Designing a minibinder for GroES

The target is the co-chaperonin GroES from Alcanivorax borkumensis: MSIRPLHDRVLVRREEEETKSAGGIVLPGSAAEKPSRGEVIAVGNGKITENGDVRPLDVKAGDTVIFGQYSGSTVKVEGEELLIMSEAEILAVVED

The starting design is a 93-residue minibinder: SEHARRAIRESIRIIKAAMIYKIRRMLRQALDGTISPRDAIADIREIYEIFRKQAGPYGENSPEARRQYLEAEREVREEMEEAIRRVREAAAQ

Structure prediction before any mutation:
Amino acid sequence: MSIRPLHDRVLVRREEEETKSAGGIVLPGSAAEKPSRGEVIAVGNGKITENGDVRPLDVKAGDTVIFGQYSGSTVKVEGEELLIMSEAEILAVVED
Amino acid sequence: SEHARRAIRESIRIIKAAMIYKIRRMLRQALDGTISPRDAIADIREIYEIFRKQAGPYGENSPEARRQYLEAEREVREEMEEAIRRVREAAAQ
């Protein structure tokens, strides 16, 4: 089964955030207060313009993206929790 | 803690920078004819609302965080208003 976001929506798998201190102890709050990182799994066909045309998105499947911790909604796909968000909620694409 | 305060400040700053970049990109595309003025204005307003939704919760953590959020909100709002003005100005010509 596969899921395709509609329009300007993007399906993202959140990466586990770096949560360890030098001593290996997770510091709640501090880790949760940073933007998240994730992989784009799928993208919608594009944003619908006022003329009814479709503008393709600037992100694509396979991209690594940065987004706010309050971005998107959780969806469960075959037991995996993924995020669905608008392209506008994506802050950056990580480039090599 | 100091780590949390720094992370909140950085989160607000990063969100602000990203949204200002997006607003400026929409303005440029409207001015060069890539997108219509109406689409550009709608997109710019949406970007501002997303800024509020993404950055606003960080401002709830302390009086310091609230001041940082309000300053960032003002900057994004002013950027939006200026961009909309310029799109409308160009469209009237």

All structures and binding outcomes here are computed rather than measured.

The binder's first helix lies along target Glu33, Leu91 and Asp58. Its second runs from target Glu50, Lys47 and Arg55, past Ala88 and Glu89, to Ser71 and Tyr70. Every edit is to the binder, and each mutant is compared with the current lead, initially the starting design.

What happens if we change isoleucine 50 to arginine and tyrosine 58 to leucine? Ile50 rests against target Ala88 and Glu89, and Tyr58 against target Glu33 and Tyr70. The calculation strongly disfavors this mutant and cannot place it reliably. Crowding by arginine or loss of the aromatic ring could be responsible.

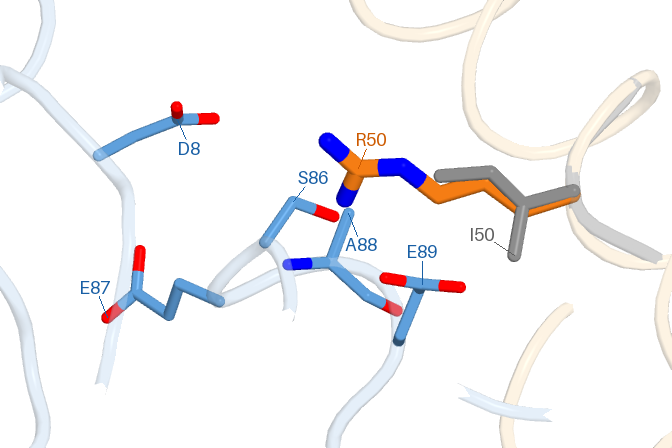
Isoleucine 50 to arginine, overlaid on the earlier pose near target Ala88 and Glu89, with the old side chain gray, the new orange and target residues blue. The close-ups each come from a single predicted structure, whose polar contacts are dashed; the text counts only contacts that most of the models share.

What about isoleucine 14 to leucine with lysine 22 to methionine, in the first helix? Ile14 grazes target Pro35 and Leu91, while Lys22 touches target Ala88 and hydrogen-bonds to the Ile90 backbone. A much weaker binder is expected, with no dependable pose. Methionine's side chain cannot donate that bond, which may contribute.

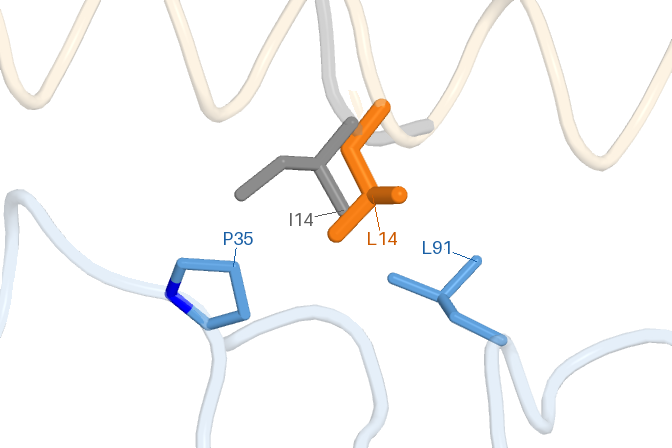
Isoleucine 14 to leucine, beside target Pro35 and Leu91.

How do glutamine 54 to arginine and proline 57 to alanine fare? Gln54 hydrogen-bonds to target Ser71, and Pro57 lies against target Tyr70. The pair is computed to be unfavorable. Its placement is too uncertain for contacts to explain why.

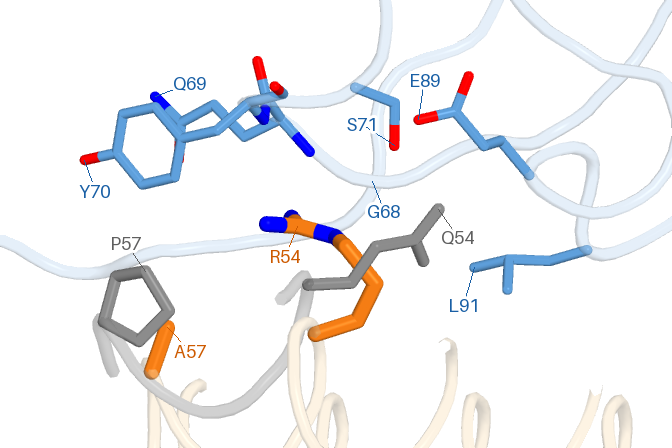
Glutamine 54 to arginine and proline 57 to alanine, near target Tyr70 and Ser71.

What does aspartate 43 to glutamate do? Asp43, in the second helix, forms salt bridges with target Lys47 and Arg55. Predicted binding is essentially unchanged, and the edit is not kept. Glu43 retains both bridges and leans on the lysine, so either acid seems to serve.

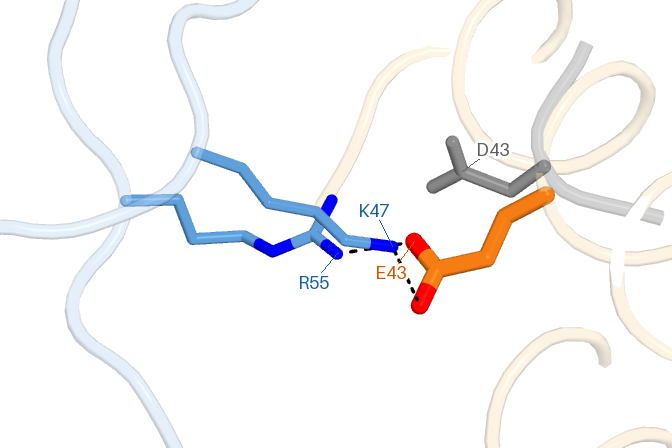
Aspartate 43 to glutamate, with target Lys47 and Arg55.

Suppose we change alanine 18 to isoleucine and isoleucine 35 to alanine? Ala18 meets target Leu91, and Ile35, in the loop between the helices, meets target Arg55. This mutant is disfavored by the calculation. No trustworthy pose emerges; added bulk at one site or lost packing at the other might be the cause.

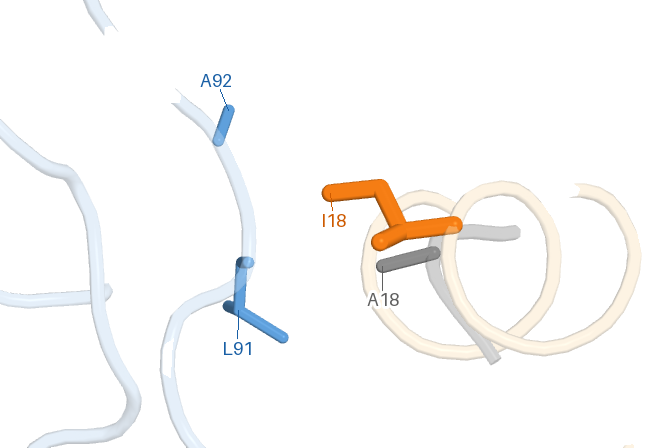
Alanine 18 to isoleucine, near target Leu91 and Ala92.

What would you expect from asparagine 61 to lysine? Asn61, in the second helix, has no consistent contact with the target. The calculation strongly favors this mutant, which becomes the current lead. Lys61 lies against target Glu33 and forms a salt bridge with it. Binder Tyr58 gains a hydrogen bond to that glutamate's backbone, while binder Ser36 loses one to target Glu50. The new charge pair probably secures this end of the interface.

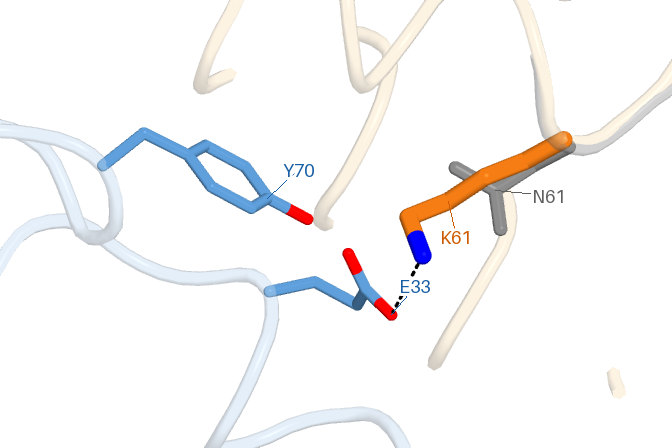
Asparagine 61 to lysine, with target Glu33 and Tyr70.

How about aspartate 39 to histidine? Asp39 touches target Thr49 and Glu50 and hydrogen-bonds to the Glu50 backbone, though this puts two negative charges close together. The edit is computed to be highly unfavorable. His39 only brushes those residues, suggesting that the bond and close fit outweigh any relief from repulsion.

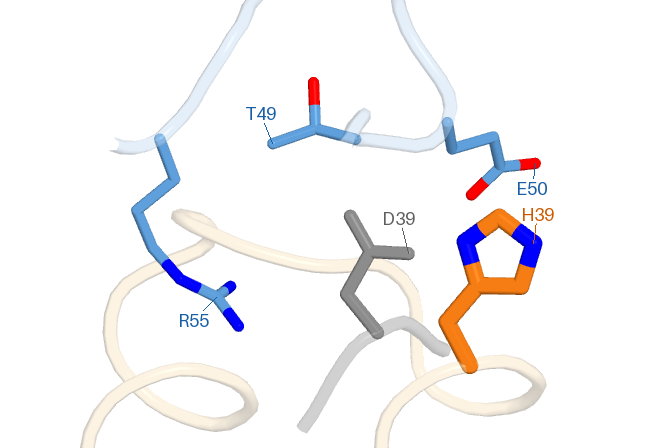
Aspartate 39 to histidine, near target Thr49 and Glu50.

And aspartate 39 to glutamate, a longer acid beside the same target residues? This mutant is expected to be a weaker binder. Glu39 still touches target Thr49 and bridges to target Arg55, and binder Ser36 regains its bond to target Glu50. But the backbone bond is gone, apparently because it needs aspartate's shorter reach.

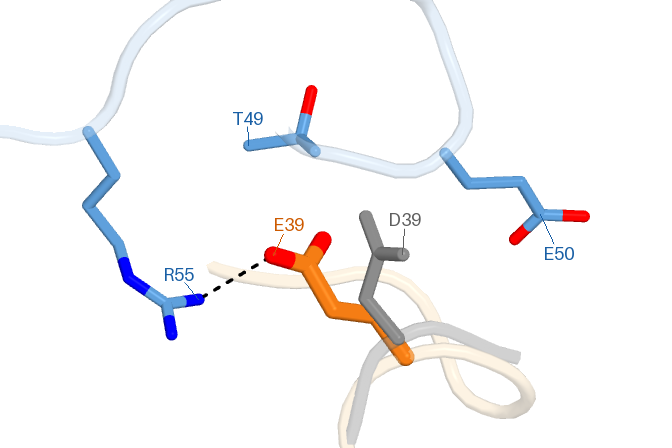
Aspartate 39 to glutamate, with target Thr49, Glu50 and Arg55.

What follows from aspartate 39 to valine with isoleucine 50 to valine? The old residues sit against target Thr49 and Glu50, and Ala88 and Glu89, respectively. The combination is heavily disfavored by the calculation. Val50 keeps its partners, whereas Val39 hardly reaches the target. The missing backbone bond is again a likely cause, although the edits are not separated.

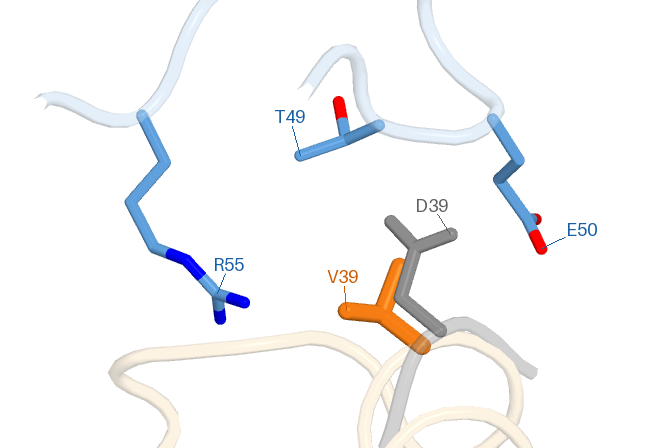
Aspartate 39 to valine, near target Thr49, Glu50 and Arg55.

What if we reverse two charges, lysine 22 to glutamate and glutamate 46 to arginine? Lys22 bonds to the target's Ile90 backbone; Glu46 pairs with target Lys47 but sits near target Asp8. Much weaker binding is expected, and the mutant has no reliable placement. Each edit plausibly breaks a polar interaction.

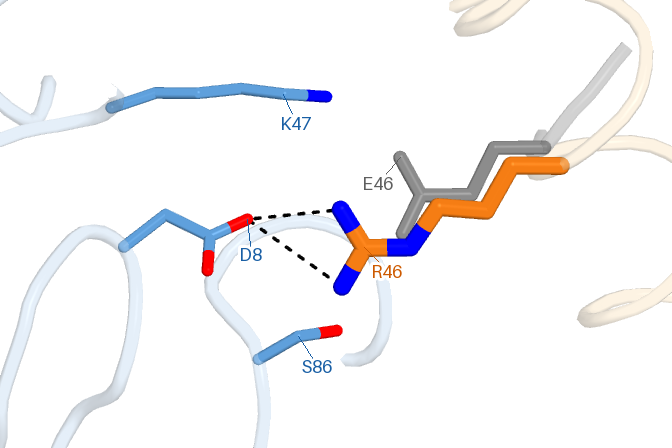
Glutamate 46 to arginine, near target Asp8 and Lys47.

Where does histidine 3 to glutamate with isoleucine 50 to valine take us? His3 skims target Ser30, and Ile50 contacts target Ala88 and Glu89. The pair is computed to be favorable, and both edits enter the current lead. Glu3 lightly touches target Pro28 and Ser30, and Val50 holds the same neighbors with less bulk. Binder Ser36 recovers its bond to target Glu50, while binder Ala7 leaves target Glu33. Neither edit can be credited alone.

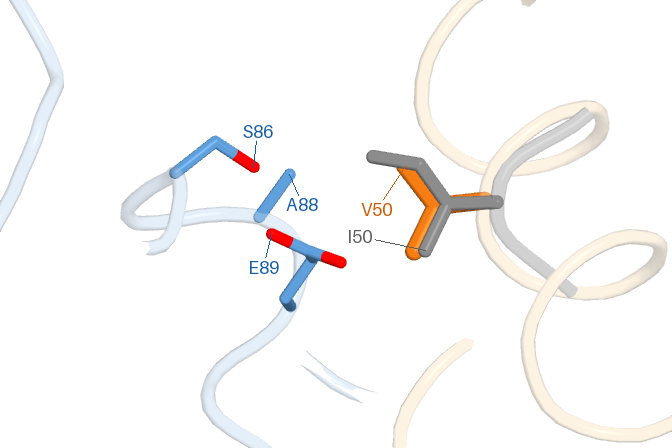
Isoleucine 50 to valine, with target Ala88 and Glu89.

What does proline 57 to alanine do by itself, where the proline meets target Tyr70? The calculation is indifferent, so proline stays. Ala57 still meets the ring; binder Lys22 and Glu46 gain contacts with target Ala88, while binder Lys61 loses packing against target Glu33. Arginine at 54 may therefore have caused the earlier pair's setback, though the background differed.

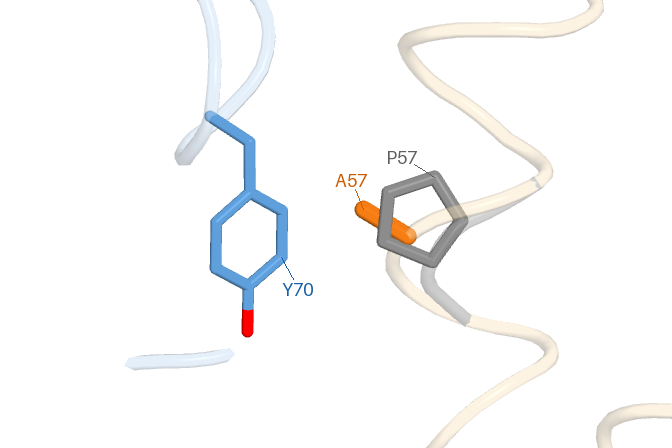
Proline 57 to alanine, beside target Tyr70.

How does arginine 25 to glutamine compare? Arg25, in the first helix, forms a salt bridge with target Asp58. Expected binding is about the same, and the current lead stands. Gln25 makes no lasting contact, so the bridge seems to add little, perhaps because water competes for both charges.

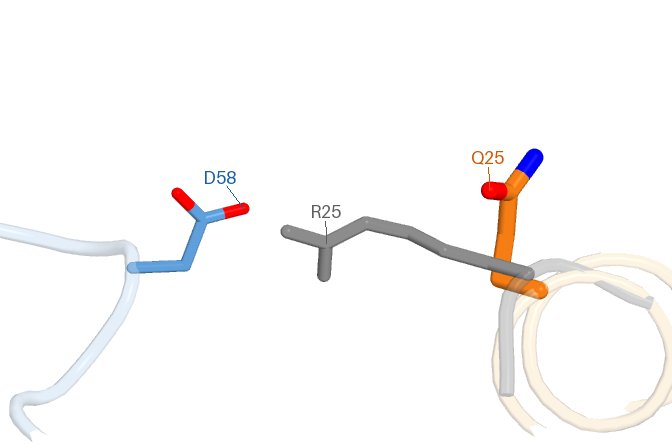
Arginine 25 to glutamine, near target Asp58.

What of alanine 4 to serine with glutamine 54 to asparagine? Ala4 grazes target Ser30 and Glu33; Gln54 now hydrogen-bonds to target Glu89 and to Ser71, including its backbone. A stronger binder is expected, and this becomes the current lead. Ser4 brushes target Gly29 and Ser30. Asn54 keeps only the packing and side-chain bond with target Ser71, and binder Lys61 loses packing against target Glu33. These contacts do not explain the gain.

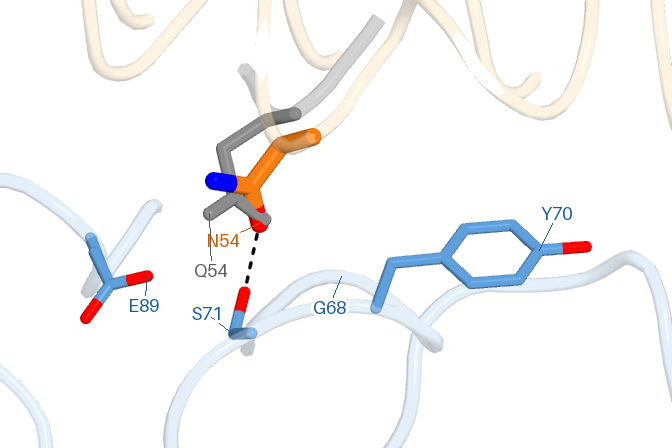
Glutamine 54 to asparagine, with target Ser71 and Glu89.

What happens when alanine 18 to isoleucine accompanies aspartate 43 to glutamate? Ala18 touches target Leu91, and Asp43 bridges target Lys47 and Arg55. The calculation strongly disfavors the mutant. Those contacts persist, while binder Lys22 gains a bond to the target's Ala88 backbone and binder Ala7 leaves target Ser30. Since Glu43 alone was neutral earlier, the bulk of Ile18 is the likelier cause.

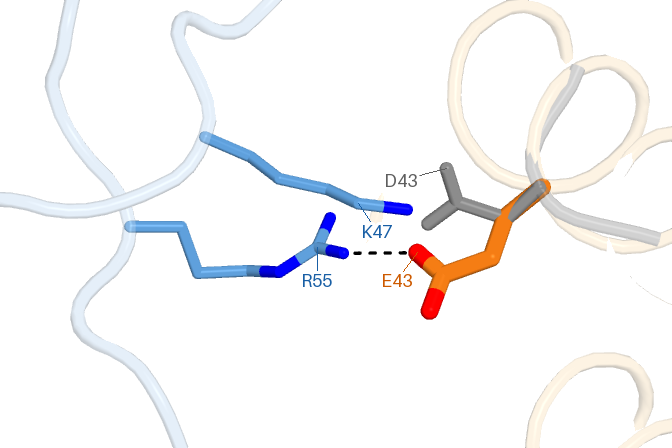
Aspartate 43 to glutamate, beside target Lys47 and Arg55.

And isoleucine 8 to valine, trimming a first-helix residue that rests on target Glu33? Computed binding hardly moves, and isoleucine is retained. Val8 keeps the contact, so the extra carbon appears dispensable. Binder Tyr58 gains a bond to the target's Gln69 backbone, and binder Ala7 loses its packing against target Ser30.

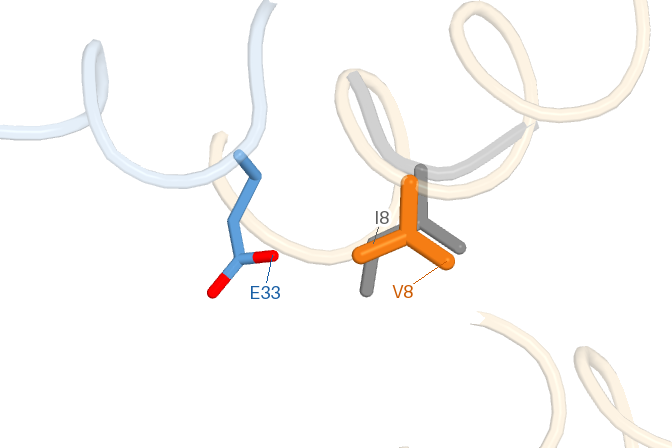
Isoleucine 8 to valine, beside target Glu33.

What would valine 50 to histidine do, where valine sits against target Ala88 and Glu89? It is computed to be very unfavorable. His50 touches the same residues, but its larger, more polar ring may fit poorly there.

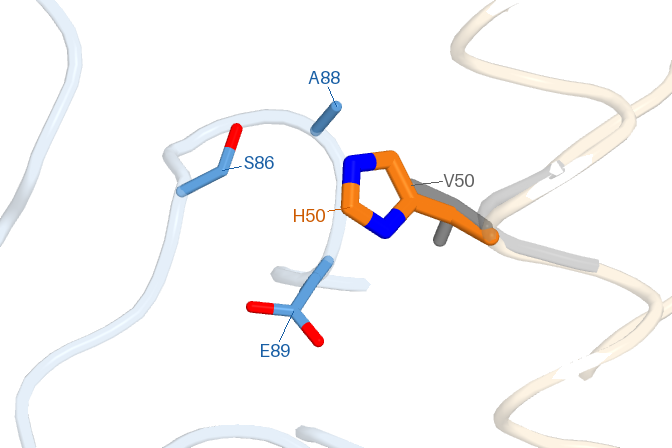
Valine 50 to histidine, near target Ala88 and Glu89.

How does proline 57 to tryptophan fare, at the contact with target Tyr70? This mutant is expected to be a far weaker binder. Trp57 still meets the tyrosine, and binder Lys22 and Glu46 gain contacts around target Ala88. The contacts leave the loss unexplained, though such a large ring might disturb how the helix sits.

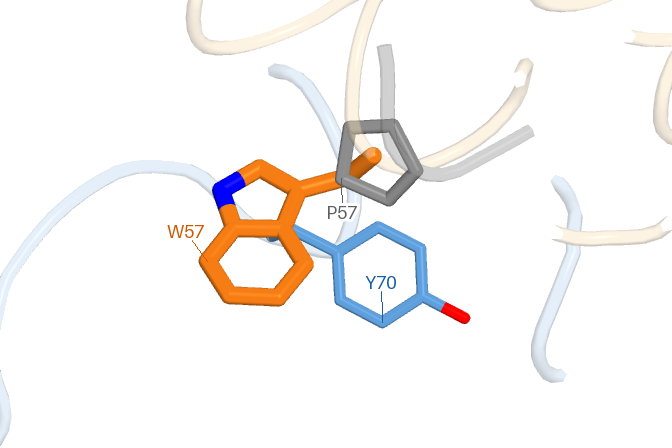
Proline 57 to tryptophan, beside target Tyr70.

The best design overall carries histidine 3 to glutamate, alanine 4 to serine, isoleucine 50 to valine, glutamine 54 to asparagine and asparagine 61 to lysine. Its interface is confidently modelled, and it is expected to bind much more strongly than the start: SEESRRAIRESIRIIKAAMIYKIRRMLRQALDGTISPRDAIADIREIYEVFRKNAGPYGEKSPEARRQYLEAEREVREEMEEAIRRVREAAAQ

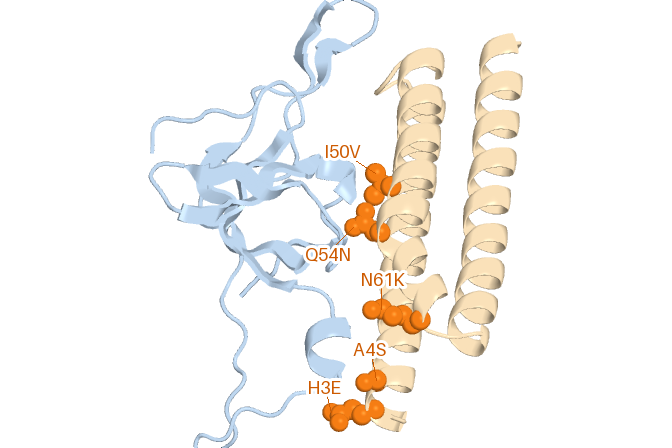
The final complex, with the target pale blue, the binder pale orange and side chains that differ from the start as orange spheres.

So what does this target want? The predictions most clearly favor lysine at binder position 61, pairing with target Glu33, and aspartate at 39, bonding to the target's Glu50 backbone. They accept either acid at 43, facing target Lys47 and Arg55. They lean toward compact side chains at the packing sites: alanine at 18 against target Leu91, valine at 50 against target Ala88, and proline or alanine at 57 against target Tyr70. Support for binder Glu3, Ser4, Lys22, Glu46, Asn54 and Tyr58 comes only from paired edits, while positions 8 and 25 tolerate the changes tried. The predictions argue against replacing binder Asp39, even to remove a like charge, and against bulky side chains at 18, 50 and 57.